# Design review: a minibinder against a putative polyhydroxyalkanoic acid system protein

The target is the putative polyhydroxyalkanoic acid system protein (PHA_gran_rgn).

Target sequence: MSKPIIIVIPHQLGRAEAGRRLKSGLAGIETTLRDKLPILEQTWTEDHLEFRIRLFGYATGGSIDVEDDAVRLLVQLPWPLAVLASKATALIQKQGRTMLEKK

Starting binder sequence: SLKELFIEAIQNADSRDAAIAAIIAVGAENGVTLTEKEAKTILEEHLRDAGMPKSEETANRLRDFFGYDEDDGSLALTDKEIDAFWNAPYGNQ

Here is the predicted structure of the unmutated complex.
């Protein structure tokens, strides 16, 4: 069983605006990265997202919790990619900050 | 199916050695005695079927994925990181 990576992205947008920007950003990622990061499922429950994705041939998943001052991500990293966990964390952190900075 | 059980075992493992052991265990639980060599073959077939053949094309896909935002290239994978990635599923061959 692979260990999840946990990413915390601080913001000062408040829960509603952060959620709106995330939903918009995830739609943009689906359009731009469909071949590289197919989204298999996503289920929103208020401020919580459960998702499943295909990452280099592996079906995996995670969750996102939107809070008043932070977005918290839990991502299951397929074990062949575990050696790249630090780089994956940095990538997700940068992309997440970018999504929250875009209106 | 036994193939689906192997796939699940591989995906739930946390290393190459663990994946090989899990394949052998799944085989044994289903009446198939597998050698380590046979389990390695099953793992490598799975990796190829999953779109991760050990190839420069796959390496380039990884480089492109991490270089998606090319503002400064700080997230770009080095050759050393690519080598480490191949060592995880295929071993040091």
């Amino acid at each position: 069983m692979s260990k999840p990576i946990i990413i915390v992205i601080p913001h000062q947008l408040g829960r509603a605006e952060a959620g709106r920007r995330l939903k918009s950003g995830l739609a943009g990622i689906e359009t731009t990265l469909r071949d590289k990061l197919p989204i298999l499922e996503q289920t929103w429950t208020e401020d919580h997202l459960e998702f499943r994705i295909r990452l280099f041939g592996y079906a995996t998943g995670g969750s996102i919790d939107v809070e008043d001052d932070a977005v918290r991500l839990l991502v299951q990293l397929p074990w062949p990619l575990a050696v790249l966990a630090s780089k994956a964390t940095a990538l997700i952190q940068k992309q997440g900050r970018t999504m929250l900075e875009k209106k | 199916s036994l193939k689906e059980l192997f796939i699940e075992a591989i995906q739930n493992a946390d290393s190459r050695d663990a994946a090989i052991a899990a394949i052998i265990a799944v085989g044994a639980e289903n009446g198939v005695t597998l050698t380590e060599k046979e389990a390695k073959t099953i793992l490598e077939e799975h990796l190829r079927d999953a779109g991760m053949p050990k190839s420069e094309e796959t390496a380039n896909r990884l480089r492109d994925f991490f270089g998606y935002d090319e503002d400064d290239g700080s997230l770009a994978l080095t050759d050393k990181e690519i080598d480490a990635f191949w060592n995880a599923p295929y071993g040091n061959q």

None of these binders has been made or assayed, so every structure and binding effect is a prediction.

## Aspartate 69 to leucine, glutamate 81 to aspartate

Predicted affinity falls with these two changes, and the starting design remains the current lead. Both binder residues form salt bridges in that design, Asp69 from helix 4 to target Lys94 and Glu81 from helix 5 to target Lys87. Leucine removes one charge and aspartate shortens the reach of the other. Both bridges may suffer, but the mutant cannot be placed reliably enough to tell.

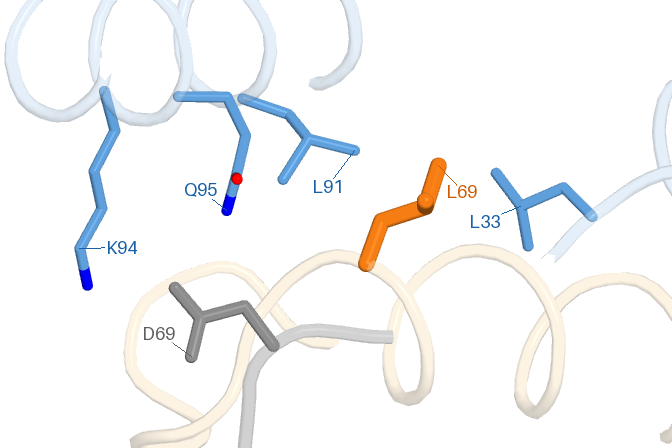
Aspartate 69 to leucine, with the old side chain gray, the new one orange, and target Leu33, Leu91, Lys94 and Gln95 blue. Each close-up shows one of several predicted models, with close polar atoms joined by dashes; some don't hold up in repeat predictions, and the text doesn't count them.

## Phenylalanine 65 to glutamate, alanine 84 to phenylalanine, proline 89 to tryptophan

The modelled interface deteriorates sharply. In the current lead, Phe65 on helix 4 rests against target Leu37 and Leu91. On binder helix 5, Ala84 meets target Val83, while Pro89 meets target Trp79 and Pro80. A charge among leucines and two bulky rings in place of compact residues are all plausible liabilities, though no dependable bound structure emerges to distinguish them.

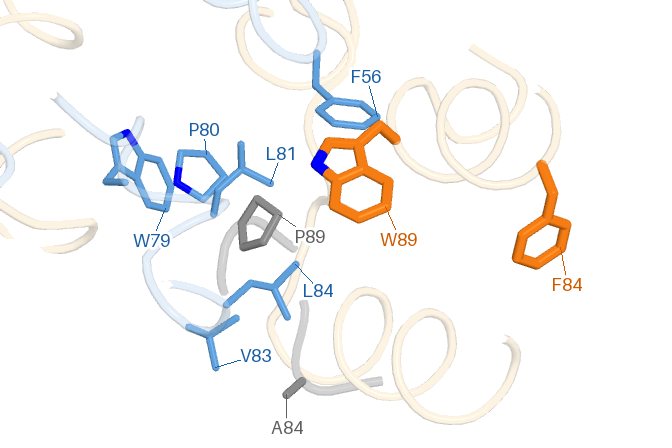
Proline 89 to tryptophan and alanine 84 to phenylalanine, overlaid on the earlier pose near target Trp79, Pro80 and Val83.

## Methionine 52 to phenylalanine, leucine 62 to phenylalanine, aspartate 72 to lysine

This combination is expected to hurt badly. The binder's loop residue Met52 and helix 4 residue Leu62 both touch target Phe56, with Met52 also reaching target Tyr58, so two rigid rings may crowd this patch. Binder Asp72 pairs with target Lys94, and reversing its charge probably turns attraction into repulsion.

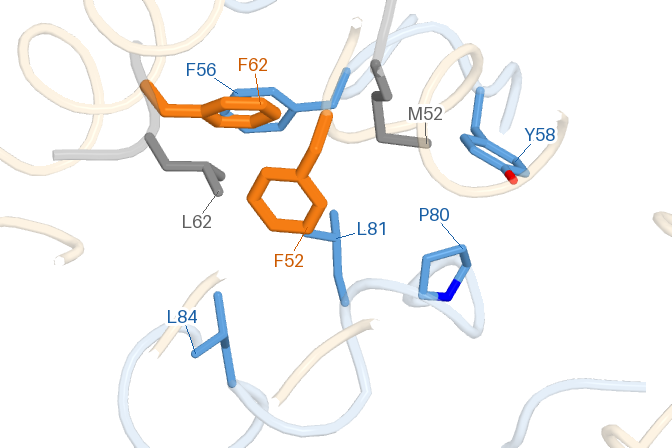
Methionine 52 and leucine 62 each changed to phenylalanine, overlaid on the earlier pose near target Phe56, Tyr58 and Leu84.

## Aspartate 69 to leucine, glutamate 70 to aspartate

Predicted affinity rises, and this mutant becomes the current lead. Binder position 69 trades its salt bridge to target Lys94 for a nonpolar contact with target Leu33. In the adjoining loop, where binder Glu70 had no consistent partner, Asp70 lies against target Leu91 and takes up the bridge. Binder Asp71 and Ser74 also engage that lysine, through a salt bridge and a hydrogen bond respectively.

These gains appear to outweigh the lost contacts of binder Phe65 with target Leu91 and of binder Tyr68 with target Gln95. Since the first mutant also carries Leu69, the leucine may be useful only when the loop compensates for the missing charge.

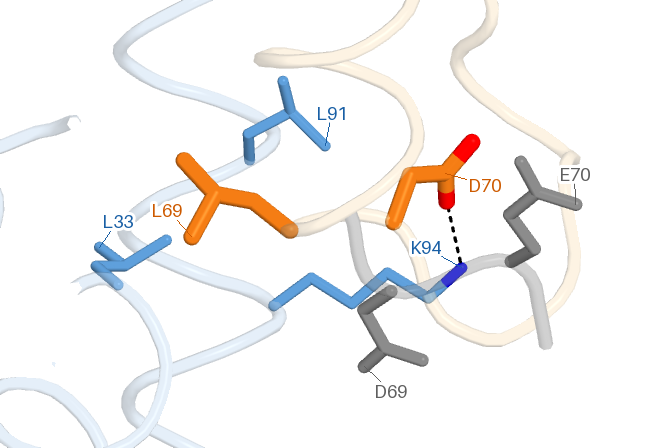
Aspartate 69 to leucine and glutamate 70 to aspartate near target Leu33, Leu91 and Lys94, with the old binder overlaid on the new pose.

## Arginine 16 to tryptophan, alanine 50 to glycine, aspartate 70 to asparagine

Here predicted affinity falls steeply. Binder Arg16 on helix 2 lies against target Trp79, a fit that a rigid indole may not reproduce. Binder Ala50 only grazes target Phe56, Gly57 and Tyr58, but glycine could loosen helix 3. Asparagine at binder position 70 gives up the charge that pairs with target Lys94.

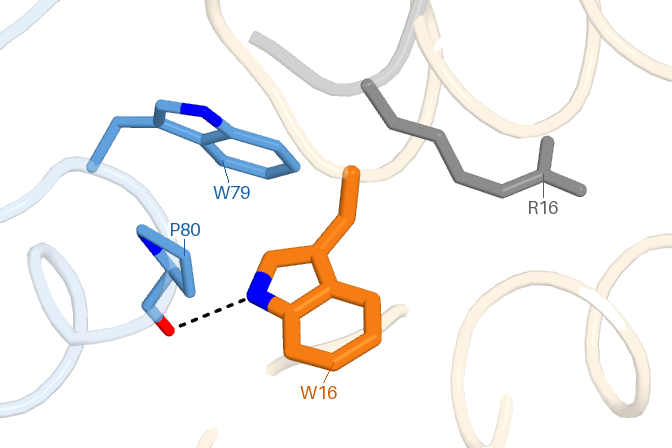
Arginine 16 to tryptophan beside target Trp79 and Pro80.

## Alanine 28 to lysine, leucine 75 to valine, glutamate 81 to aspartate

Predicted affinity is essentially unchanged, so the current lead stays. Binder position 28 on helix 2 has no lasting target contact with either side chain. In the binder loop, Val75 keeps leucine's contacts with target Ala90 and Leu91, loses target Lys94, and exchanges a backbone hydrogen bond to target Lys87 for packing. Binder Phe65 also loses touch with target Lys36 and Phe56.

Binder Asp81 still bridges to target Lys87. The shorter acid can therefore reach, which makes length alone a poor explanation for the first mutant.

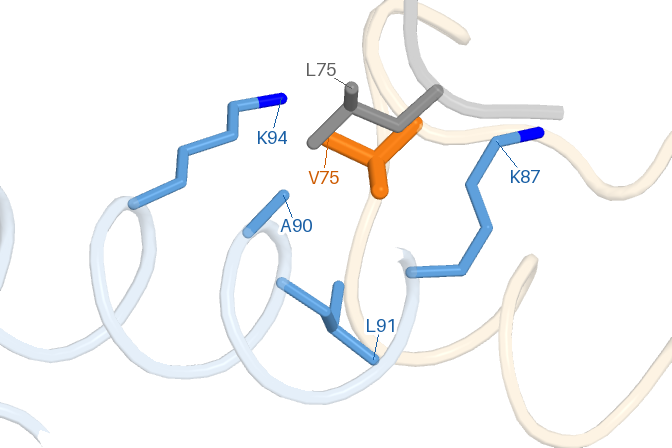
Leucine 75 to valine among target Lys87, Ala90, Leu91 and Lys94.

## Glutamate 38 to glutamine, alanine 88 to asparagine

With this pair the modelled interface deteriorates greatly. Binder Glu38 on helix 3 has no persistent target partner, and binder Ala88 on helix 5 only brushes target Trp79 and Pro80. These sparse contacts do not explain the loss, and the mutant's own placement is uncertain.

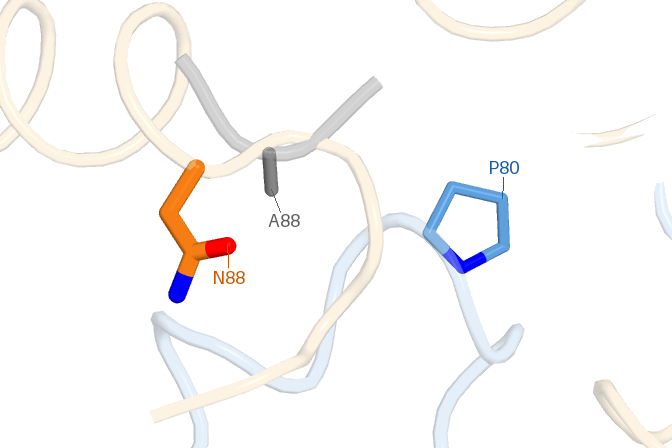
Alanine 88 to asparagine beside target Pro80.

## Phenylalanine 65 to leucine, phenylalanine 66 to tyrosine, aspartate 70 to tyrosine

Together these changes are expected to hurt severely. Binder Phe65 spans target Lys36, Leu37, Leu55 and Phe56, a surface that leucine may be too small to cover. Binder Phe66 sits among target Leu84, Lys87, Ala88 and Leu91, where an added hydroxyl could be buried without a partner. Tyrosine at binder position 70 also forfeits the salt bridge to target Lys94.

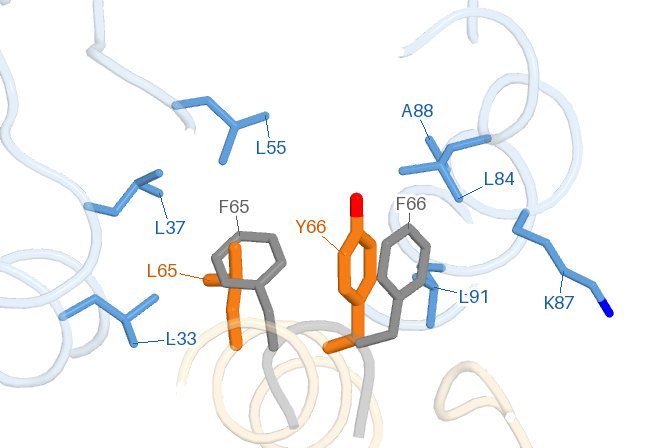
Phenylalanine 65 to leucine and phenylalanine 66 to tyrosine, with target Leu37, Leu55, Leu84 and Leu91.

## Methionine 52 to arginine, leucine 75 to methionine, leucine 77 to arginine

Predicted affinity falls far below that of the current lead. Of these three binder loop residues, Met52 contacts target Phe56, Tyr58 and Pro80, Leu75 covers target Ala90, Leu91 and Lys94, and Leu77 leans on target Lys87. The arginines would put one positive charge in a largely nonpolar patch and another beside a lysine. They look more suspect than the conservative methionine, although the effects are not separated.

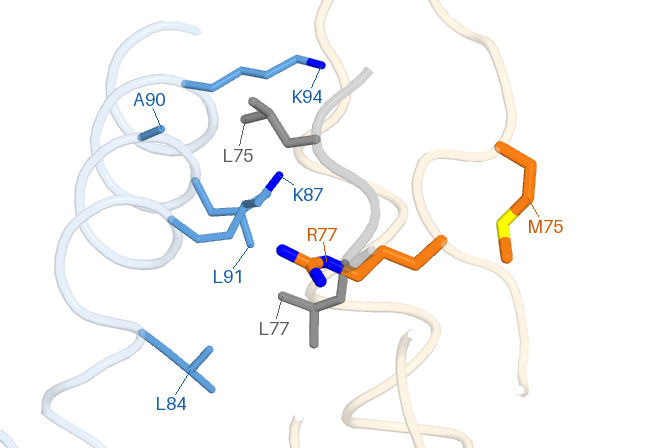
Leucine 75 to methionine and leucine 77 to arginine, overlaid on the earlier pose near target Lys87, Ala90 and Leu91.

## Alanine 19 to tyrosine, histidine 46 to tyrosine, aspartate 71 to tryptophan

The modelled interface deteriorates markedly. Binder Ala19 on helix 2 sits against target Trp79, probably with little room for a ring. Binder His46 on helix 3 hydrogen-bonds to target Tyr58, and tyrosine would shift the polar group that makes this bond. Tryptophan cannot replace the salt bridge from binder Asp71 to target Lys94.

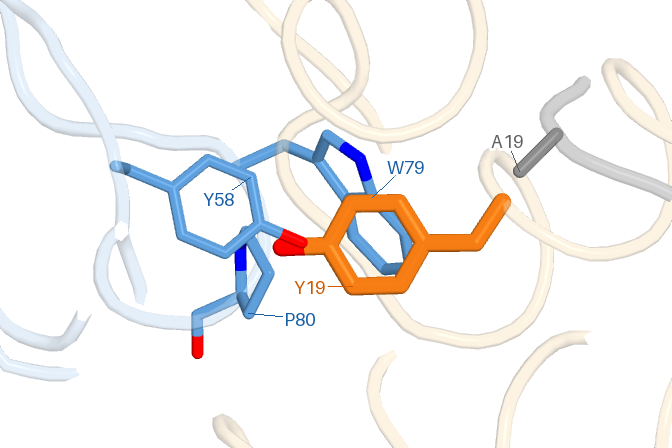
Alanine 19 to tyrosine, overlaid on the earlier pose near target Tyr58, Trp79 and Pro80.

## Phenylalanine 66 to tryptophan, glutamate 81 to proline

A large fall in predicted affinity follows. Tryptophan may overfill the site that binder Phe66 occupies between target Leu84 and Leu91. Proline removes the binder's salt bridge to target Lys87 and, lacking a backbone amide hydrogen, could distort helix 5.

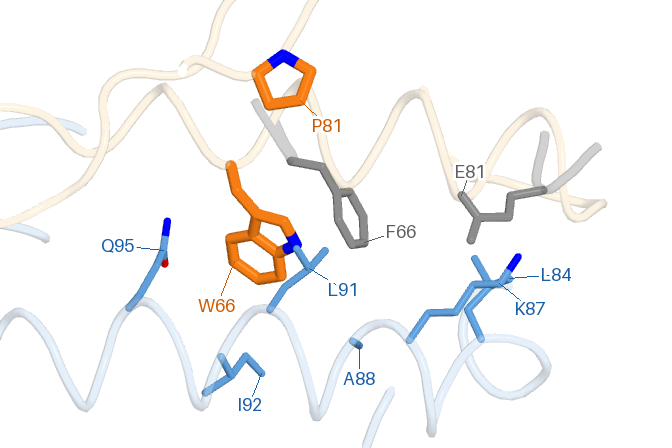
Phenylalanine 66 to tryptophan and glutamate 81 to proline, with target Leu84, Lys87, Ala88 and Leu91.

## Methionine 52 to asparagine, leucine 77 to alanine

Shortening these two loop side chains is expected to hurt a great deal. Polar asparagine is unlikely to match binder Met52 across target Phe56, Tyr58 and Pro80, and alanine offers less surface to target Lys87. Taken with the earlier arginines, this suggests that at least one of the two positions needs a sizeable nonpolar residue.

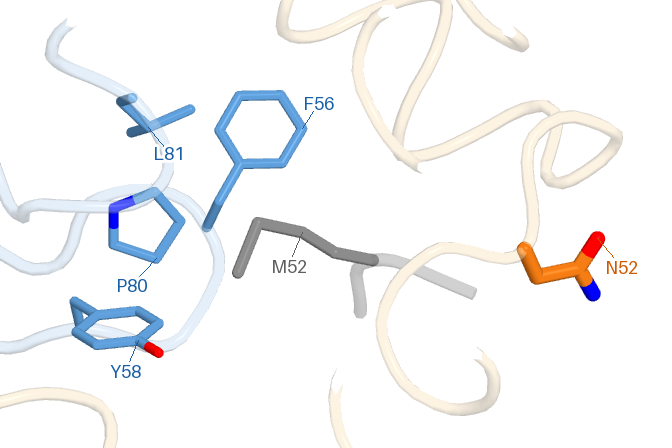
Methionine 52 to asparagine, overlaid on the earlier pose near target Phe56, Tyr58 and Pro80.

## Glutamine 11 to glycine, alanine 50 to proline

For this mutant, predicted affinity falls sharply. Glycine removes the helix 1 side chain that rests on target Tyr58. Binder Ala50 makes only glancing contact around target Gly57, so any harm from proline may come through the backbone of helix 3. Both replacements tend to destabilize helices.

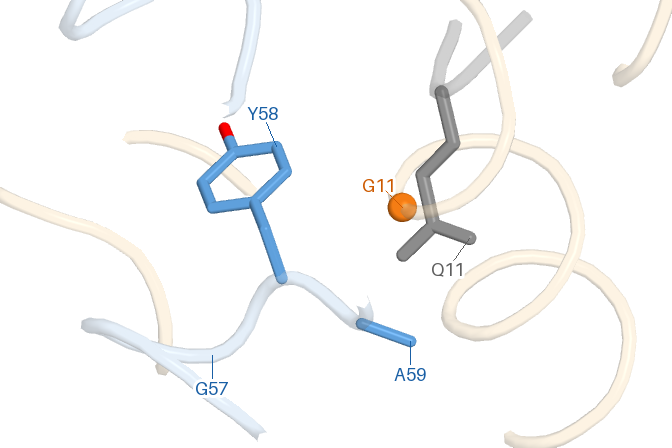
Glutamine 11 to glycine beside target Gly57, Tyr58 and Ala59.

## Leucine 62 to tryptophan, aspartate 72 to serine

The modelled interface deteriorates severely. Binder Leu62 fits against target Phe56 and Leu84, where tryptophan, like phenylalanine earlier, may be too bulky. Serine drops the charge that binder Asp72 presents to target Lys94. Both mutants that enlarge position 62 also remove this acid, so either change could be responsible.

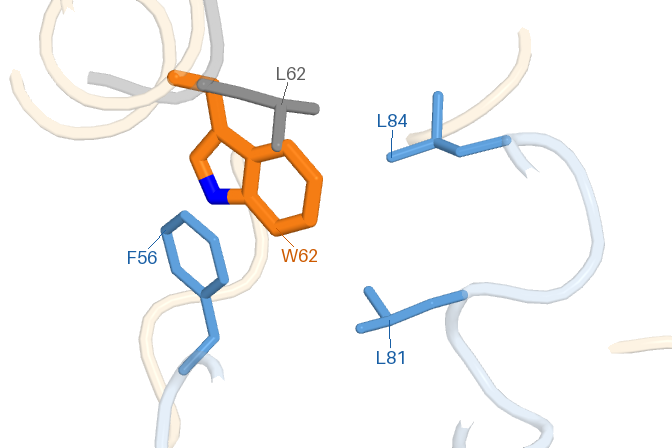
Leucine 62 to tryptophan among target Phe56, Leu81 and Leu84.

## Glutamine 11 to leucine, histidine 46 to tryptophan, leucine 77 to glutamate

These three changes are expected to hurt greatly. Binder Gln11 and His46 hold target Tyr58 through packing and a hydrogen bond, and reshaping both probably disturbs that fit. Glutamate at binder position 77 could in principle pair with target Lys87, which the leucine touches, but any such benefit fails to rescue the mutant.

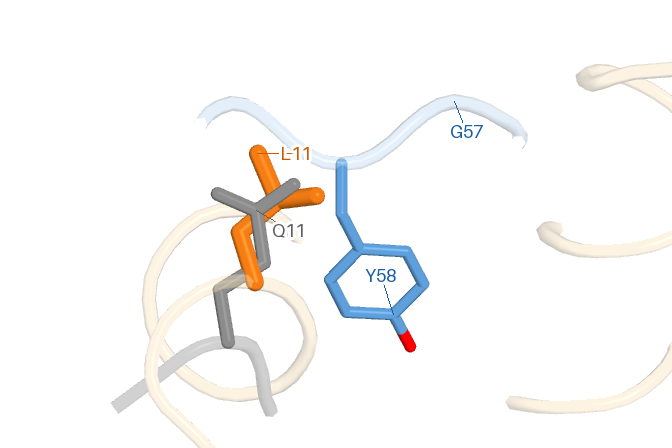
Glutamine 11 to leucine, overlaid on the earlier pose near target Gly57 and Tyr58.

## Alanine 13 to methionine, alanine 19 to methionine, aspartate 72 to glutamine

Predicted affinity falls by a wide margin. The binder's loop residue Ala13 skims target Met1 and Trp79, and binder Ala19 sits directly against that tryptophan, so longer side chains may crowd it. Glutamine at binder position 72 can hydrogen-bond but cannot preserve the salt bridge to target Lys94.

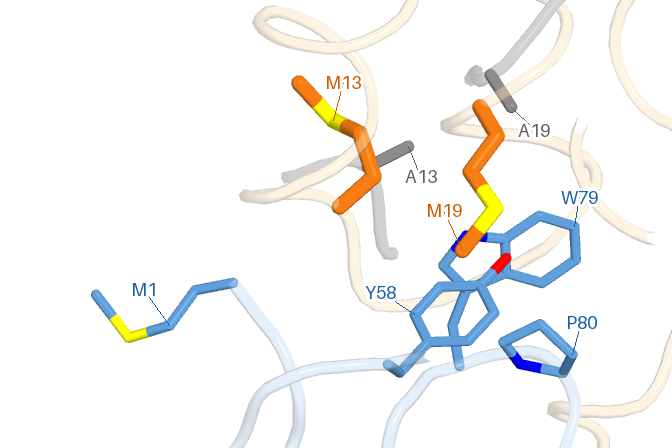
Alanine 13 and alanine 19 each changed to methionine, overlaid on the earlier pose near target Met1, Tyr58 and Trp79.

## Alanine 28 to lysine, alanine 88 to asparagine, proline 89 to alanine

The modelled interface improves greatly, making this mutant the current lead. Where binder Ala88 made only light contact, Asn88 hydrogen-bonds to the backbone of target Trp79 and Pro80 and lies against target Val83. Binder Ala89 touches target Trp79 and Pro80 less than proline did, while binder Phe85 gains contact with target Pro80. Binder Lys28 has no regular partner, and binder Leu69 leaves target Leu33.

The new hydrogen bonds are an attractive explanation, yet the same asparagine fares poorly alongside binder Gln38 and Pro89. Replacing the proline may let helix 5 position it properly, or the glutamine may have caused the earlier loss. No mutant isolates these effects.

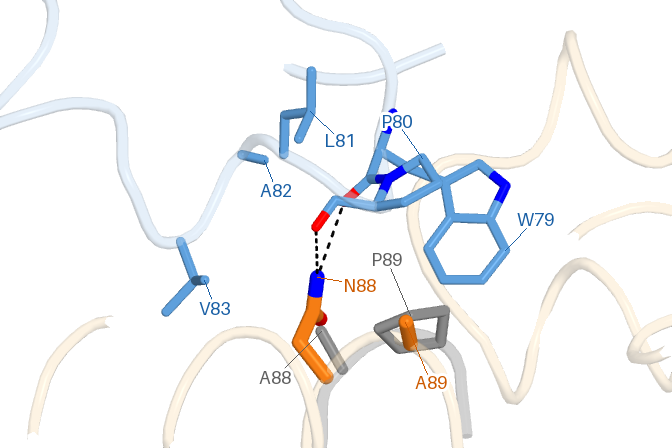
Alanine 88 to asparagine and proline 89 to alanine, with target Trp79, Pro80 and Val83.

## Serine 15 to alanine, arginine 16 to glutamate, phenylalanine 65 to asparagine

Against the current lead, predicted affinity falls heavily. The binder's loop residue Ser15 hardly reaches target Trp79, but binder Arg16 lies against its ring, which generally suits a cation better than a carboxylate. Asparagine at binder position 65 probably gives up much of the broad contact with target Lys36, Leu37, Leu55 and Phe56.

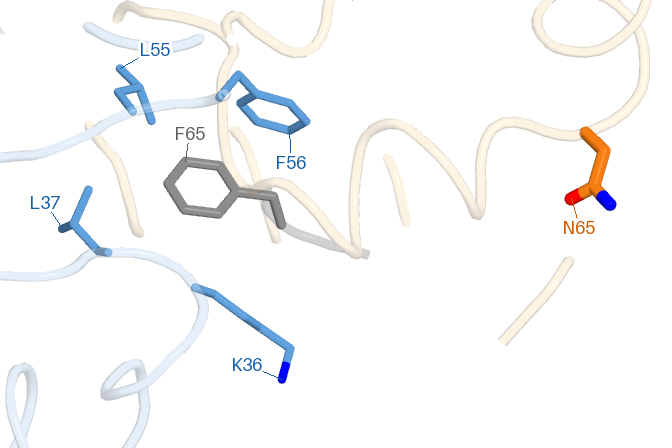
Phenylalanine 65 to asparagine, overlaid on the earlier pose near target Lys36, Leu37, Leu55 and Phe56.

## The resulting design

The best design overall carries aspartate 69 to leucine and glutamate 70 to aspartate, followed by alanine 28 to lysine, alanine 88 to asparagine and proline 89 to alanine. Its interface is modelled with confidence, and its predicted affinity is far above that of the starting design.

Final binder sequence: SLKELFIEAIQNADSRDAAIAAIIAVGKENGVTLTEKEAKTILEEHLRDAGMPKSEETANRLRDFFGYLDDDGSLALTDKEIDAFWNNAYGNQ

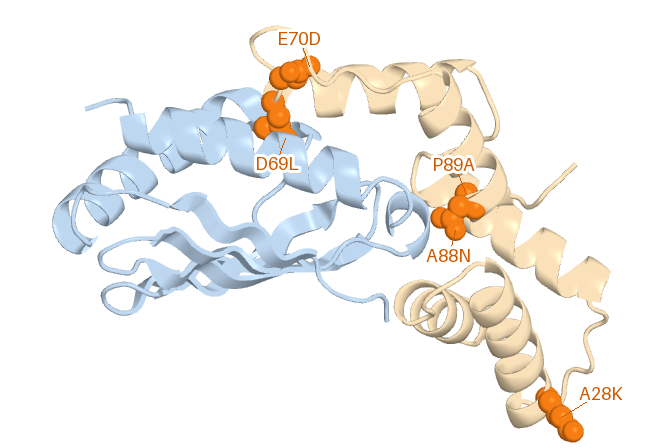
The whole final complex, with the target pale blue, the binder pale orange and side chains that differ from the start as orange spheres.

## What this target wants from a binder

The predictions favor closely fitted nonpolar side chains: binder Met52 and Leu62 on target Phe56, binder Phe65 across target Leu37, Leu55 and Phe56, and binder Phe66 between target Leu84 and Leu91. Binder position 75 appears to accept leucine or valine, and position 77 does best as leucine.

Around target Trp79 and Pro80, they favor the binder's Arg16, small Ala19 and aromatic Phe85, with Asn88 bonding to the target backbone and Ala89 beside it. Binder Gln11 and His46 supply packing and a hydrogen bond to target Tyr58.

The target's Lys87 and Lys94 are predicted to prefer acidic partners, at binder positions 81 and 72 respectively. The binder's Leu69 and Asp70 are favored as a pair, and both rest on target Leu91 in the final model.

The predictions disfavor extra bulk at binder positions 19, 62 and 66, smaller or polar residues at 52 and 65, loss of the acid at 72, and new glycines or prolines in helices. Every mutant combines changes, so each of these single-position preferences remains an inference.